# Tuning a minibinder against a Mogibacterium IDEAL domain-containing protein

The target is an IDEAL domain-containing protein from Mogibacterium.

Target sequence: MEKDIRQSITDYKMPRYICEILCNHYAKAFLDMTIICENDTYIFSYDKKNKRRLVYRELTEIDKLQLVLTLIMINDNNCQMLIGAERYLIEPELIYSVRNRTDYNSIGILFYPDTTMTPFNIKLIRFMDKIGTKNKKKAINCFELIKDELAKNEIYRAKSIAEKNLNRFLNEKVV

Starting minibinder: VRRFTKSSPASSAGLPLLIRVARLEAQKEVDAEEEKMTPEERAAAAAERFARLEAVVDELYELMRS

Predicted complex (target, then binder):
Amino acid sequence: MEKDIRQSITDYKMPRYICEILCNHYAKAFLDMTIICENDTYIFSYDKKNKRRLVYRELTEIDKLQLVLTLIMINDNNCQMLIGAERYLIEPELIYSVRNRTDYNSIGILFYPDTTMTPFNIKLIRFMDKIGTKNKKKAINCFELIKDELAKNEIYRAKSIAEKNLNRFLNEKVV
Amino acid sequence: VRRFTKSSPASSAGLPLLIRVARLEAQKEVDAEEEKMTPEERAAAAAERFARLEAVVDELYELMRS
């Protein structure tokens, strides 16, 4: 039996095409939703299906790196649908997953409007600080390299660093 | 009161294509100007273009629905 989640926000405007993209699930990283708009009030109703909130204490450092890469890939895909990351929050408690996996196909984001319109690179840095600072060891330099590139708004360079290091770590694990 | 639910494919199926075409047209003009900019200038220009594209797509989608 599915559990529904509801959120509402007042004094907010969102382009209609974004509402259509979200409710038709053309931006597949977001949880399925319906939207009711009445007098500058939006009511979002979500269906998490078989996803549950991501449990961060169970994530390895490799899982966290994969999560960062996943969020960059999600941003790329959402921008192709003309939904900029400034429109929605990227917060640890809004990330859902199938079986606590962190790959692109397992992650779902609860779309929560961001009225501050904070750009993606800033949001991702803050997100990384929230999840990485508790479990991050100094020896894992790729997180700092990724944040350094994000701070310069070099998102594709940050993505490349994440990809290369994730591949290296996964190959080392196999051996 | 407006309600947005998952619609039949025929009612909104053109929206992803509309967005893709709009982004491709806007990109043609960007290539000529980007070589003159610092990274900071390029980022600011991209954000402004993104916002303008949102407005254009929103307007075009409303016209398609009428």

All structures and binding changes here are a computational model's predictions, and none has been measured.

## The loop beside the target's Asn24 and Tyr26

The first trial makes the mutation p.Ser7Thr in the starting design, which is our initial template. Ser7 sits in the loop after the binder's strand and hydrogen bonds to the target's Asn24 through both backbone and side chain. Predicted affinity is essentially unchanged, so the template stays. Threonine keeps only the backbone bond, which suggests that the side-chain bond is worth little.

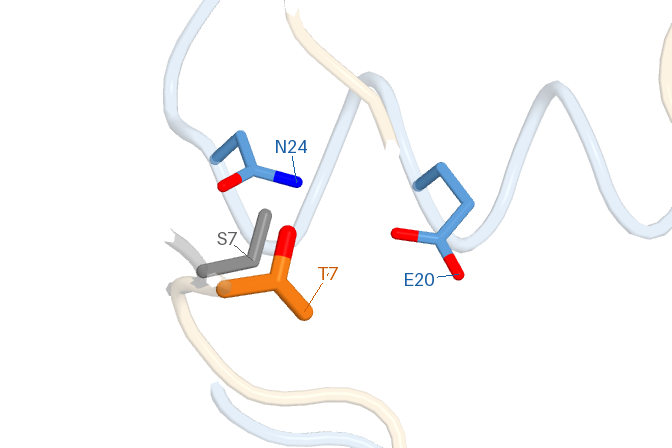
The p.Ser7Thr site near the target's Glu20 and Asn24, with the old side chain in gray, the new one in orange and target residues in blue. Throughout, dashed lines are the polar contacts of just the one model drawn; some don't hold up in repeat predictions, and the text doesn't count them.

Trial 2 pairs p.Ser12Ala with p.Glu62Leu. Ser12, in the same loop, hydrogen bonds to the target's Asn24 and Tyr26, while Glu62 in helix 3 forms a salt bridge with the target's Arg16. Again predicted affinity holds level, and neither mutation is kept. Ala12 only grazes the target, but the binder's Ser8 picks up a bond to Asn24 and Leu62 still rests on Arg16, which may offset the losses.

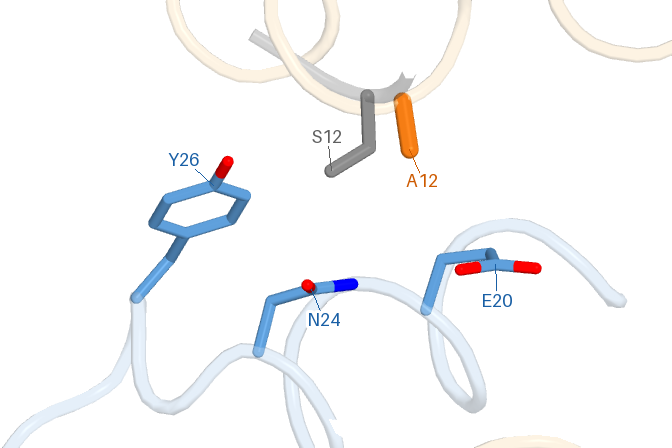
The p.Ser12Ala site with the target's Glu20, Asn24 and Tyr26.

## The helices around the target's Tyr17

Trial 3 tests p.Leu15Tyr in helix 1, where the leucine lies against the target's Tyr17 and Ile21. Predicted affinity decreases, and the template stands. The model cannot place this variant with confidence, so the cause is uncertain, but a rigid ring tipped with a hydroxyl may fit poorly in this nonpolar space.

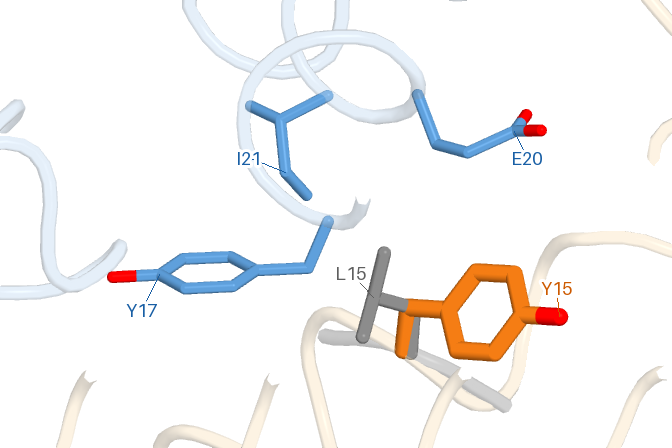
The p.Leu15Tyr site with the target's Tyr17, Glu20 and Ile21.

Trial 4 combines p.Lys6Tyr and p.Val57Phe. The loop residue Lys6 just brushes the target's Cys23 and Asn24, whereas Val57 in helix 3 nestles against the target's Tyr17 and Leu82. There is a large decrease in predicted affinity, and both mutations are dropped. No reliable pose emerges. Crowding by a phenyl ring in the valine's place is plausible, though the tyrosine could also be responsible.

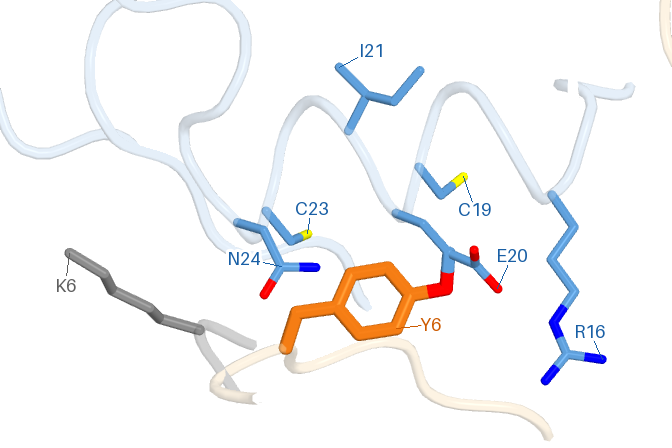
The p.Lys6Tyr site with the target's Arg16, Cys19, Glu20, Ile21, Cys23 and Asn24.

In trial 5, helix 3 receives p.Glu54Ile and p.Asp58Glu. Glu54 touches the target's Tyr17 and Leu82 and forms a salt bridge with its Arg87. Asp58 contacts the target's Pro15 and Tyr17 and hydrogen bonds to the backbone of Arg16. Predicted affinity decreases, leaving the template as it was. The binding geometry is uncertain, but isoleucine cannot make the salt bridge, and that may be the greater cost, since position 58 keeps its acid.

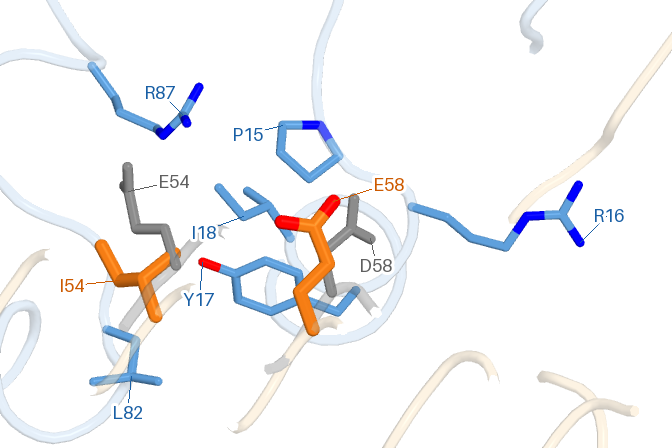
The p.Glu54Ile and p.Asp58Glu sites with the target's Pro15, Arg16, Tyr17, Ile18, Leu82 and Arg87.

## The binder's strand

Trial 6 reverses a charge with p.Arg2Glu. Arg2 pairs backbone to backbone with the target's Cys37, and its side chain lies against the target's Arg16, putting like charges close together. Predicted affinity increases, and this variant becomes the template. Glu2 preserves the strand pairing and forms a salt bridge with Arg16, so the likely gain comes from turning repulsion into attraction. The binder's Glu62 meanwhile loses its own salt bridge to that arginine.

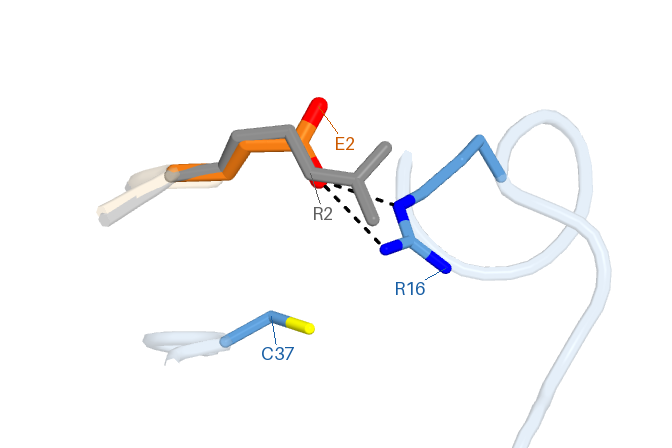
The p.Arg2Glu site with the target's Arg16 and Cys37.

## The patch around the target's Leu82

Trial 7 brings together p.Ser12Asp, p.Phe50Gln and p.Glu62Ala. In the template, Ser12 hydrogen bonds to the target's Tyr26 and Glu62 leans on its Arg16. Phe50, in helix 3, covers the target's Cys79, Leu82, Ile83 and Gly84. Predicted affinity decreases sharply, and none of the three is retained. With no dependable pose, blame is hard to assign, but swapping a broad hydrophobic ring for a polar amide on that patch is a natural suspect.

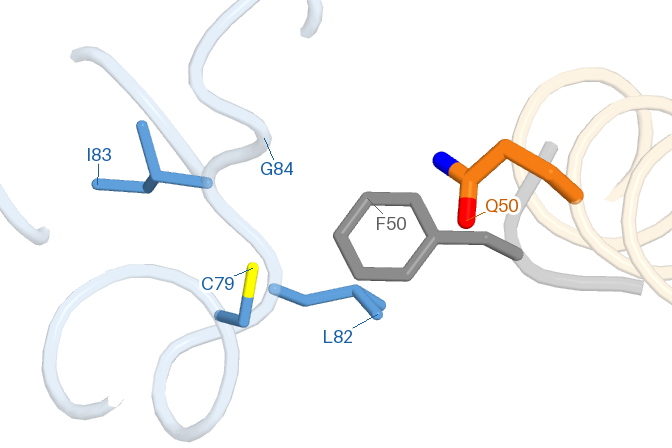
The p.Phe50Gln site with the target's Cys79, Leu82, Ile83 and Gly84, showing the variant laid onto the template's pose.

Trial 8 trims a single carbon from helix 1 with p.Ile19Val. The isoleucine reaches the target's Tyr17, Ile21 and Met81. The result is a decrease in predicted affinity, so Ile19 stays. Valine touches Met81 and Leu82 but no longer Tyr17 or Ile21, and is probably too short to fill the space between them.

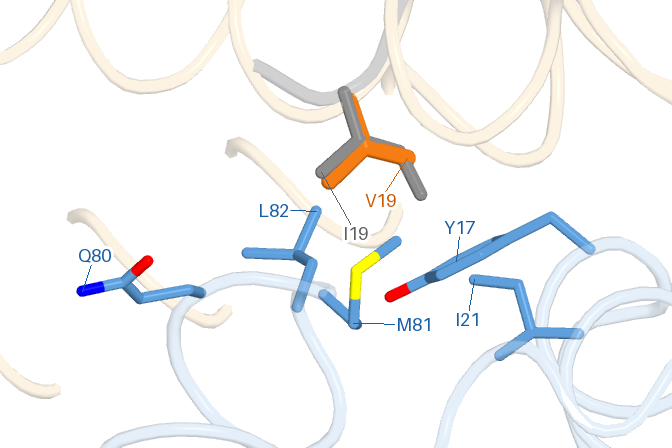
The p.Ile19Val site with the target's Tyr17, Ile21, Gln80, Met81 and Leu82.

Trial 9 enlarges a helix 3 side chain with p.Leu53Phe, where the leucine rests on the target's Leu82. Predicted affinity decreases, and the template keeps its leucine. The ring still touches only Leu82, while elsewhere the binder's Leu15 slides from the target's Tyr17 toward Asn24 and Tyr26, and Ser12 loses its hydrogen bonds to Tyr26. The extra bulk seems to nudge the binder out of position.

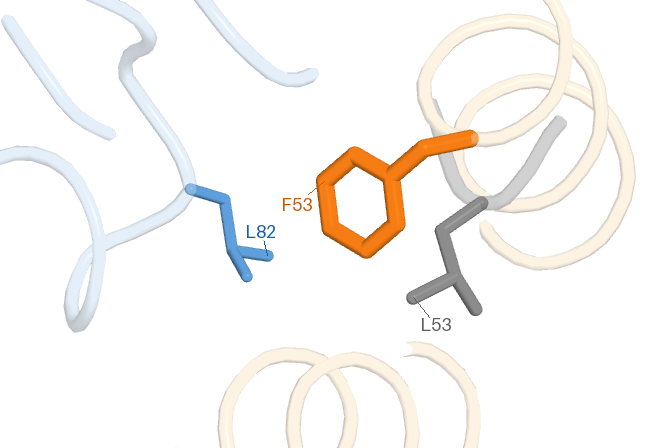
The p.Leu53Phe site with the target's Leu82.

## Helix 3, the loop and the target's Arg16

Trial 10 introduces p.Asp58Arg. The aspartate lies by the target's Pro15 and Tyr17 and accepts a hydrogen bond from the backbone of Arg16. A steep decrease in predicted affinity follows, and the mutation is discarded. The model finds no convincing pose, but chemistry offers a likely reason. Backbone NH groups exposed at the start of a helix, as here, favor a negative acceptor. Arginine cannot play that role, and it brings positive charge close to Arg16.

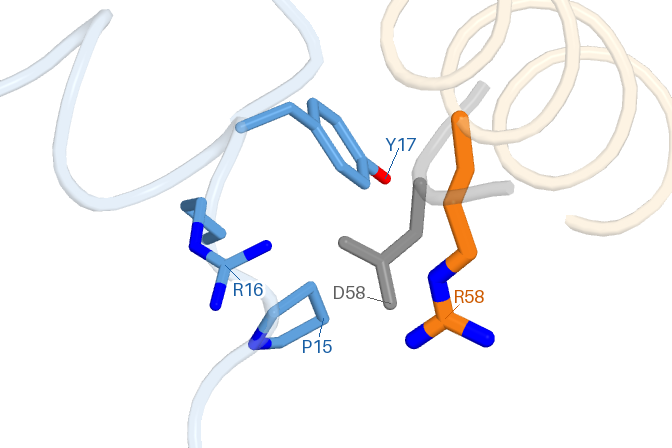
The p.Asp58Arg site with the target's Pro15, Arg16 and Tyr17.

Trial 11 joins p.Ala43Lys to p.Asp58Glu. Ala43, in helix 3, hardly reaches the target's Asn153, and Asp58 is bonded to the backbone of the target's Arg16. Predicted affinity increases, and both mutations enter the template. Lys43 forms a salt bridge with the target's Glu154 and a hydrogen bond to the backbone of Lys152. The longer Glu58 bonds to the backbone of Tyr17 as well as Arg16. Either could account for the gain. Since Glu58 is acceptable here, p.Glu54Ile looks the likelier problem in trial 5.

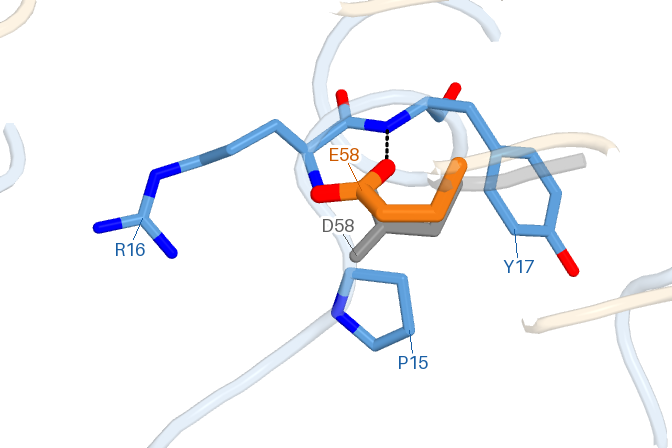
The p.Asp58Glu site with the target's Pro15, Arg16 and Tyr17.

Trial 12 tries p.Ala13Ile in the loop, where the alanine makes only glancing contact with the target's Tyr26. Predicted affinity barely moves, and the template is unchanged. Isoleucine finds no lasting partner on the target, so its added hydrophobic surface apparently goes unused.

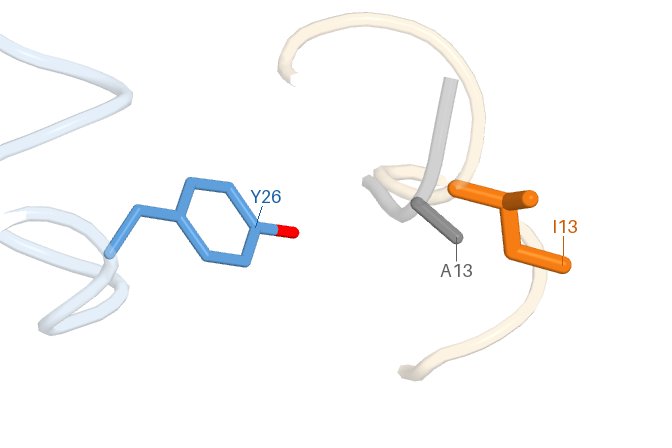
The p.Ala13Ile site with the target's Tyr26.

Trial 13 consists of p.Ser12Ala, p.Glu29Gln and p.Glu58Asp. Ser12 touches and hydrogen bonds to the target's Tyr26, Glu29 in helix 1 has no stable target contact, and Glu58 grips the backbone of the target's Arg16 and Tyr17. Predicted affinity decreases, so the set is rejected. Ala12 trades Tyr26 for the target's Glu20, Gln29 stays clear of the target, and Asp58 falls short of the Tyr17 backbone. Because alanine at 12 was tolerated in trial 2, the shorter acid is the leading suspect, although it is not tested alone.

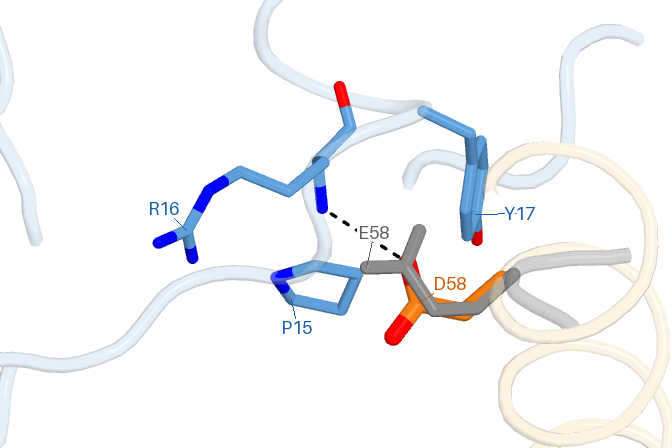
The p.Glu58Asp site with the target's Pro15, Arg16 and Tyr17.

Trial 14 couples p.Arg23Tyr with p.Phe50Leu. The binder's Arg23, in helix 1, lies along the target's Gln80, and Phe50 spans the target's Cys79, Leu82 and Gly84. Predicted affinity decreases by a wide margin, and the template holds. Tyr23 settles on Leu82, Leu50 moves to the target's Glu86 and Met117, and the binder's loop loses hydrogen bonds to Asn24 and Tyr26. The whole binder appears to shift. Together with trial 7, this hints that Phe50 is an anchor, though both trials change other residues too.

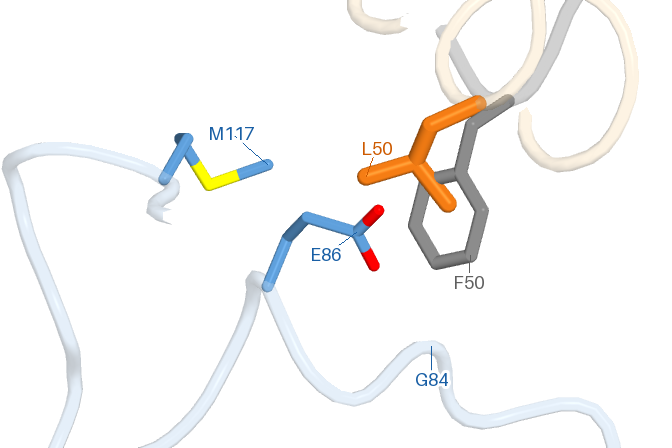
The p.Phe50Leu site with the target's Gly84, Glu86 and Met117, showing the old binder laid onto the new pose.

Trial 15 revisits p.Ala13Ile and p.Glu62Leu, now together. Ala13 skims the target's Tyr26, and Glu62 by this stage scarcely meets the target's Arg16. Predicted affinity increases, and the pair is carried forward. Ile13 remains marginal, but Leu62 packs against Arg16, whose long carbon chain can offer a nonpolar surface. The binder's Arg65 also no longer crowds that arginine, and Ser7 gains a hydrogen bond to the target's Glu20.

Ile13 alone made no difference in trial 12, which points to Leu62 or the combination. In trial 2 the same leucine cost a salt bridge, whereas here Glu2 supplies it and there is little to give up.

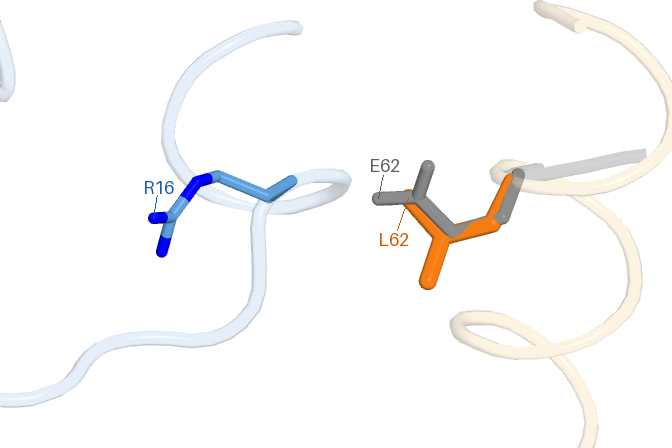
The p.Glu62Leu site with the target's Arg16.

## The strand and its adjoining loop

Trial 16 applies p.Arg3Val and p.Ser12Ala. Arg3, on the binder's strand, lies over the target's Ile36, while Ser12 touches the target's Tyr26 and bonds to it through its own backbone. Predicted affinity stays about the same, and neither mutation is adopted. Val3 makes only slight contact with the target's Ile35 and Ile36, and Ala12 does everything the serine did. Neither original side chain appears essential.

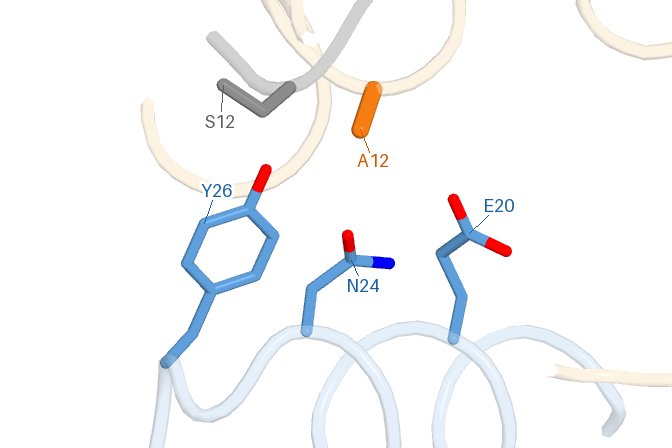
The p.Ser12Ala site with the target's Glu20, Asn24 and Tyr26.

Trial 17 groups p.Phe4Leu, p.Lys6Gln and p.Glu58Arg. Phe4 pairs its backbone with the target's Ile35 and sets its ring among the target's Arg16, Cys19, Cys23 and Ile35. Lys6 is at the fringe of Cys23 and Asn24, and Glu58 holds the backbone of the target's Arg16 and Tyr17. Predicted affinity decreases heavily, and the template remains. The pose is too uncertain to read. Arginine at 58 was enough for a large loss in trial 10, so this result says little about Leu4 or Gln6.

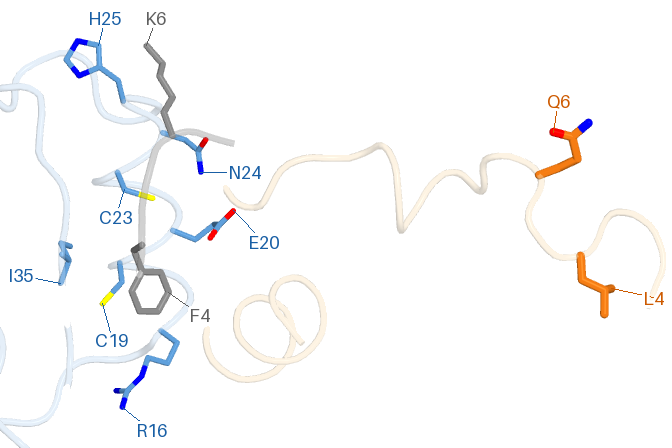
The p.Phe4Leu and p.Lys6Gln sites with the target's Arg16, Cys19, Glu20, Cys23, Asn24, His25 and Ile35, showing the variant laid onto the template's pose.

Trial 18 combines p.Ser12Ala, p.Gln27Glu and p.Glu48Ala. Ser12 contacts the target's Tyr26 and bonds to it through the backbone. Gln27 in helix 1 and Glu48 in helix 3 have no persistent contact with the target. Predicted affinity increases, and all three join the template. Ala12 only brushes Tyr26 and the other two stay off the target, so the contacts do not explain the gain.

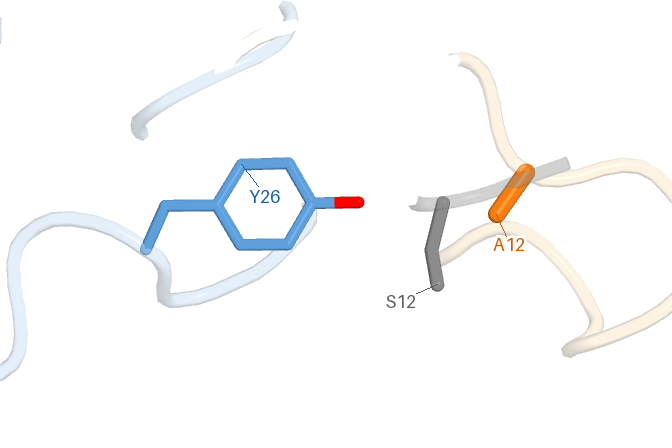
The p.Ser12Ala site with the target's Tyr26.

## What this target wants

The design from trial 18 is the best overall, with a confidently modelled interface and a large increase in predicted affinity over the start. It carries p.Arg2Glu, p.Ser12Ala, p.Ala13Ile, p.Gln27Glu, p.Ala43Lys, p.Glu48Ala, p.Asp58Glu and p.Glu62Leu.

Final minibinder: VERFTKSSPASAIGLPLLIRVARLEAEKEVDAEEEKMTPEERKAAAAARFARLEAVVEELYLLMRS

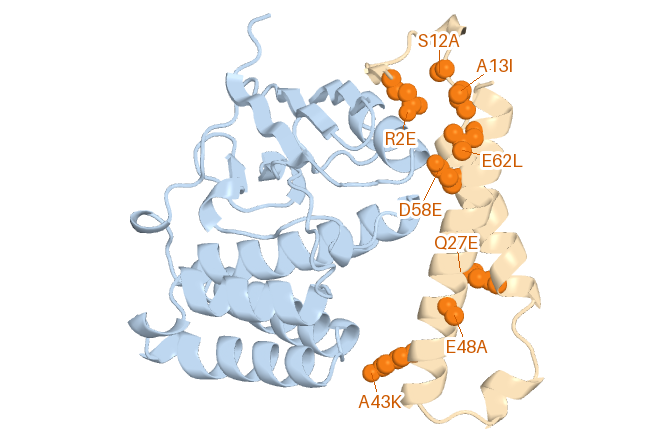
The final complex, with the target in pale blue, the binder in pale orange and side chains that differ from the start as orange spheres.

The predictions favor acids around the target's Arg16: binder Glu2 to meet its charge, and Glu58 to reach the backbone of Arg16 and Tyr17. With the charge matched, leucine suits position 62. The best design also pairs Glu54 with the target's Arg87 and Lys43 with its Glu154, though neither is tested in isolation.

The hydrophobic center favors a close fit. Binder Leu15, Ile19, Leu53 and Val57 cover the surface formed by the target's Tyr17, Ile21, Met81 and Leu82, with Phe50 at one side. The binder's strand pairs with the target's Ile35 and Cys37, with Phe4 tucked alongside. Binder positions 3, 7, 12 and 13 are more forgiving.

The predictions argue against arginine at binder positions 2 and 58, aromatic rings at 15 and 53 and possibly 57, a shorter side chain at 19 and, more tentatively, giving up the ring at 50 or the acid at 54.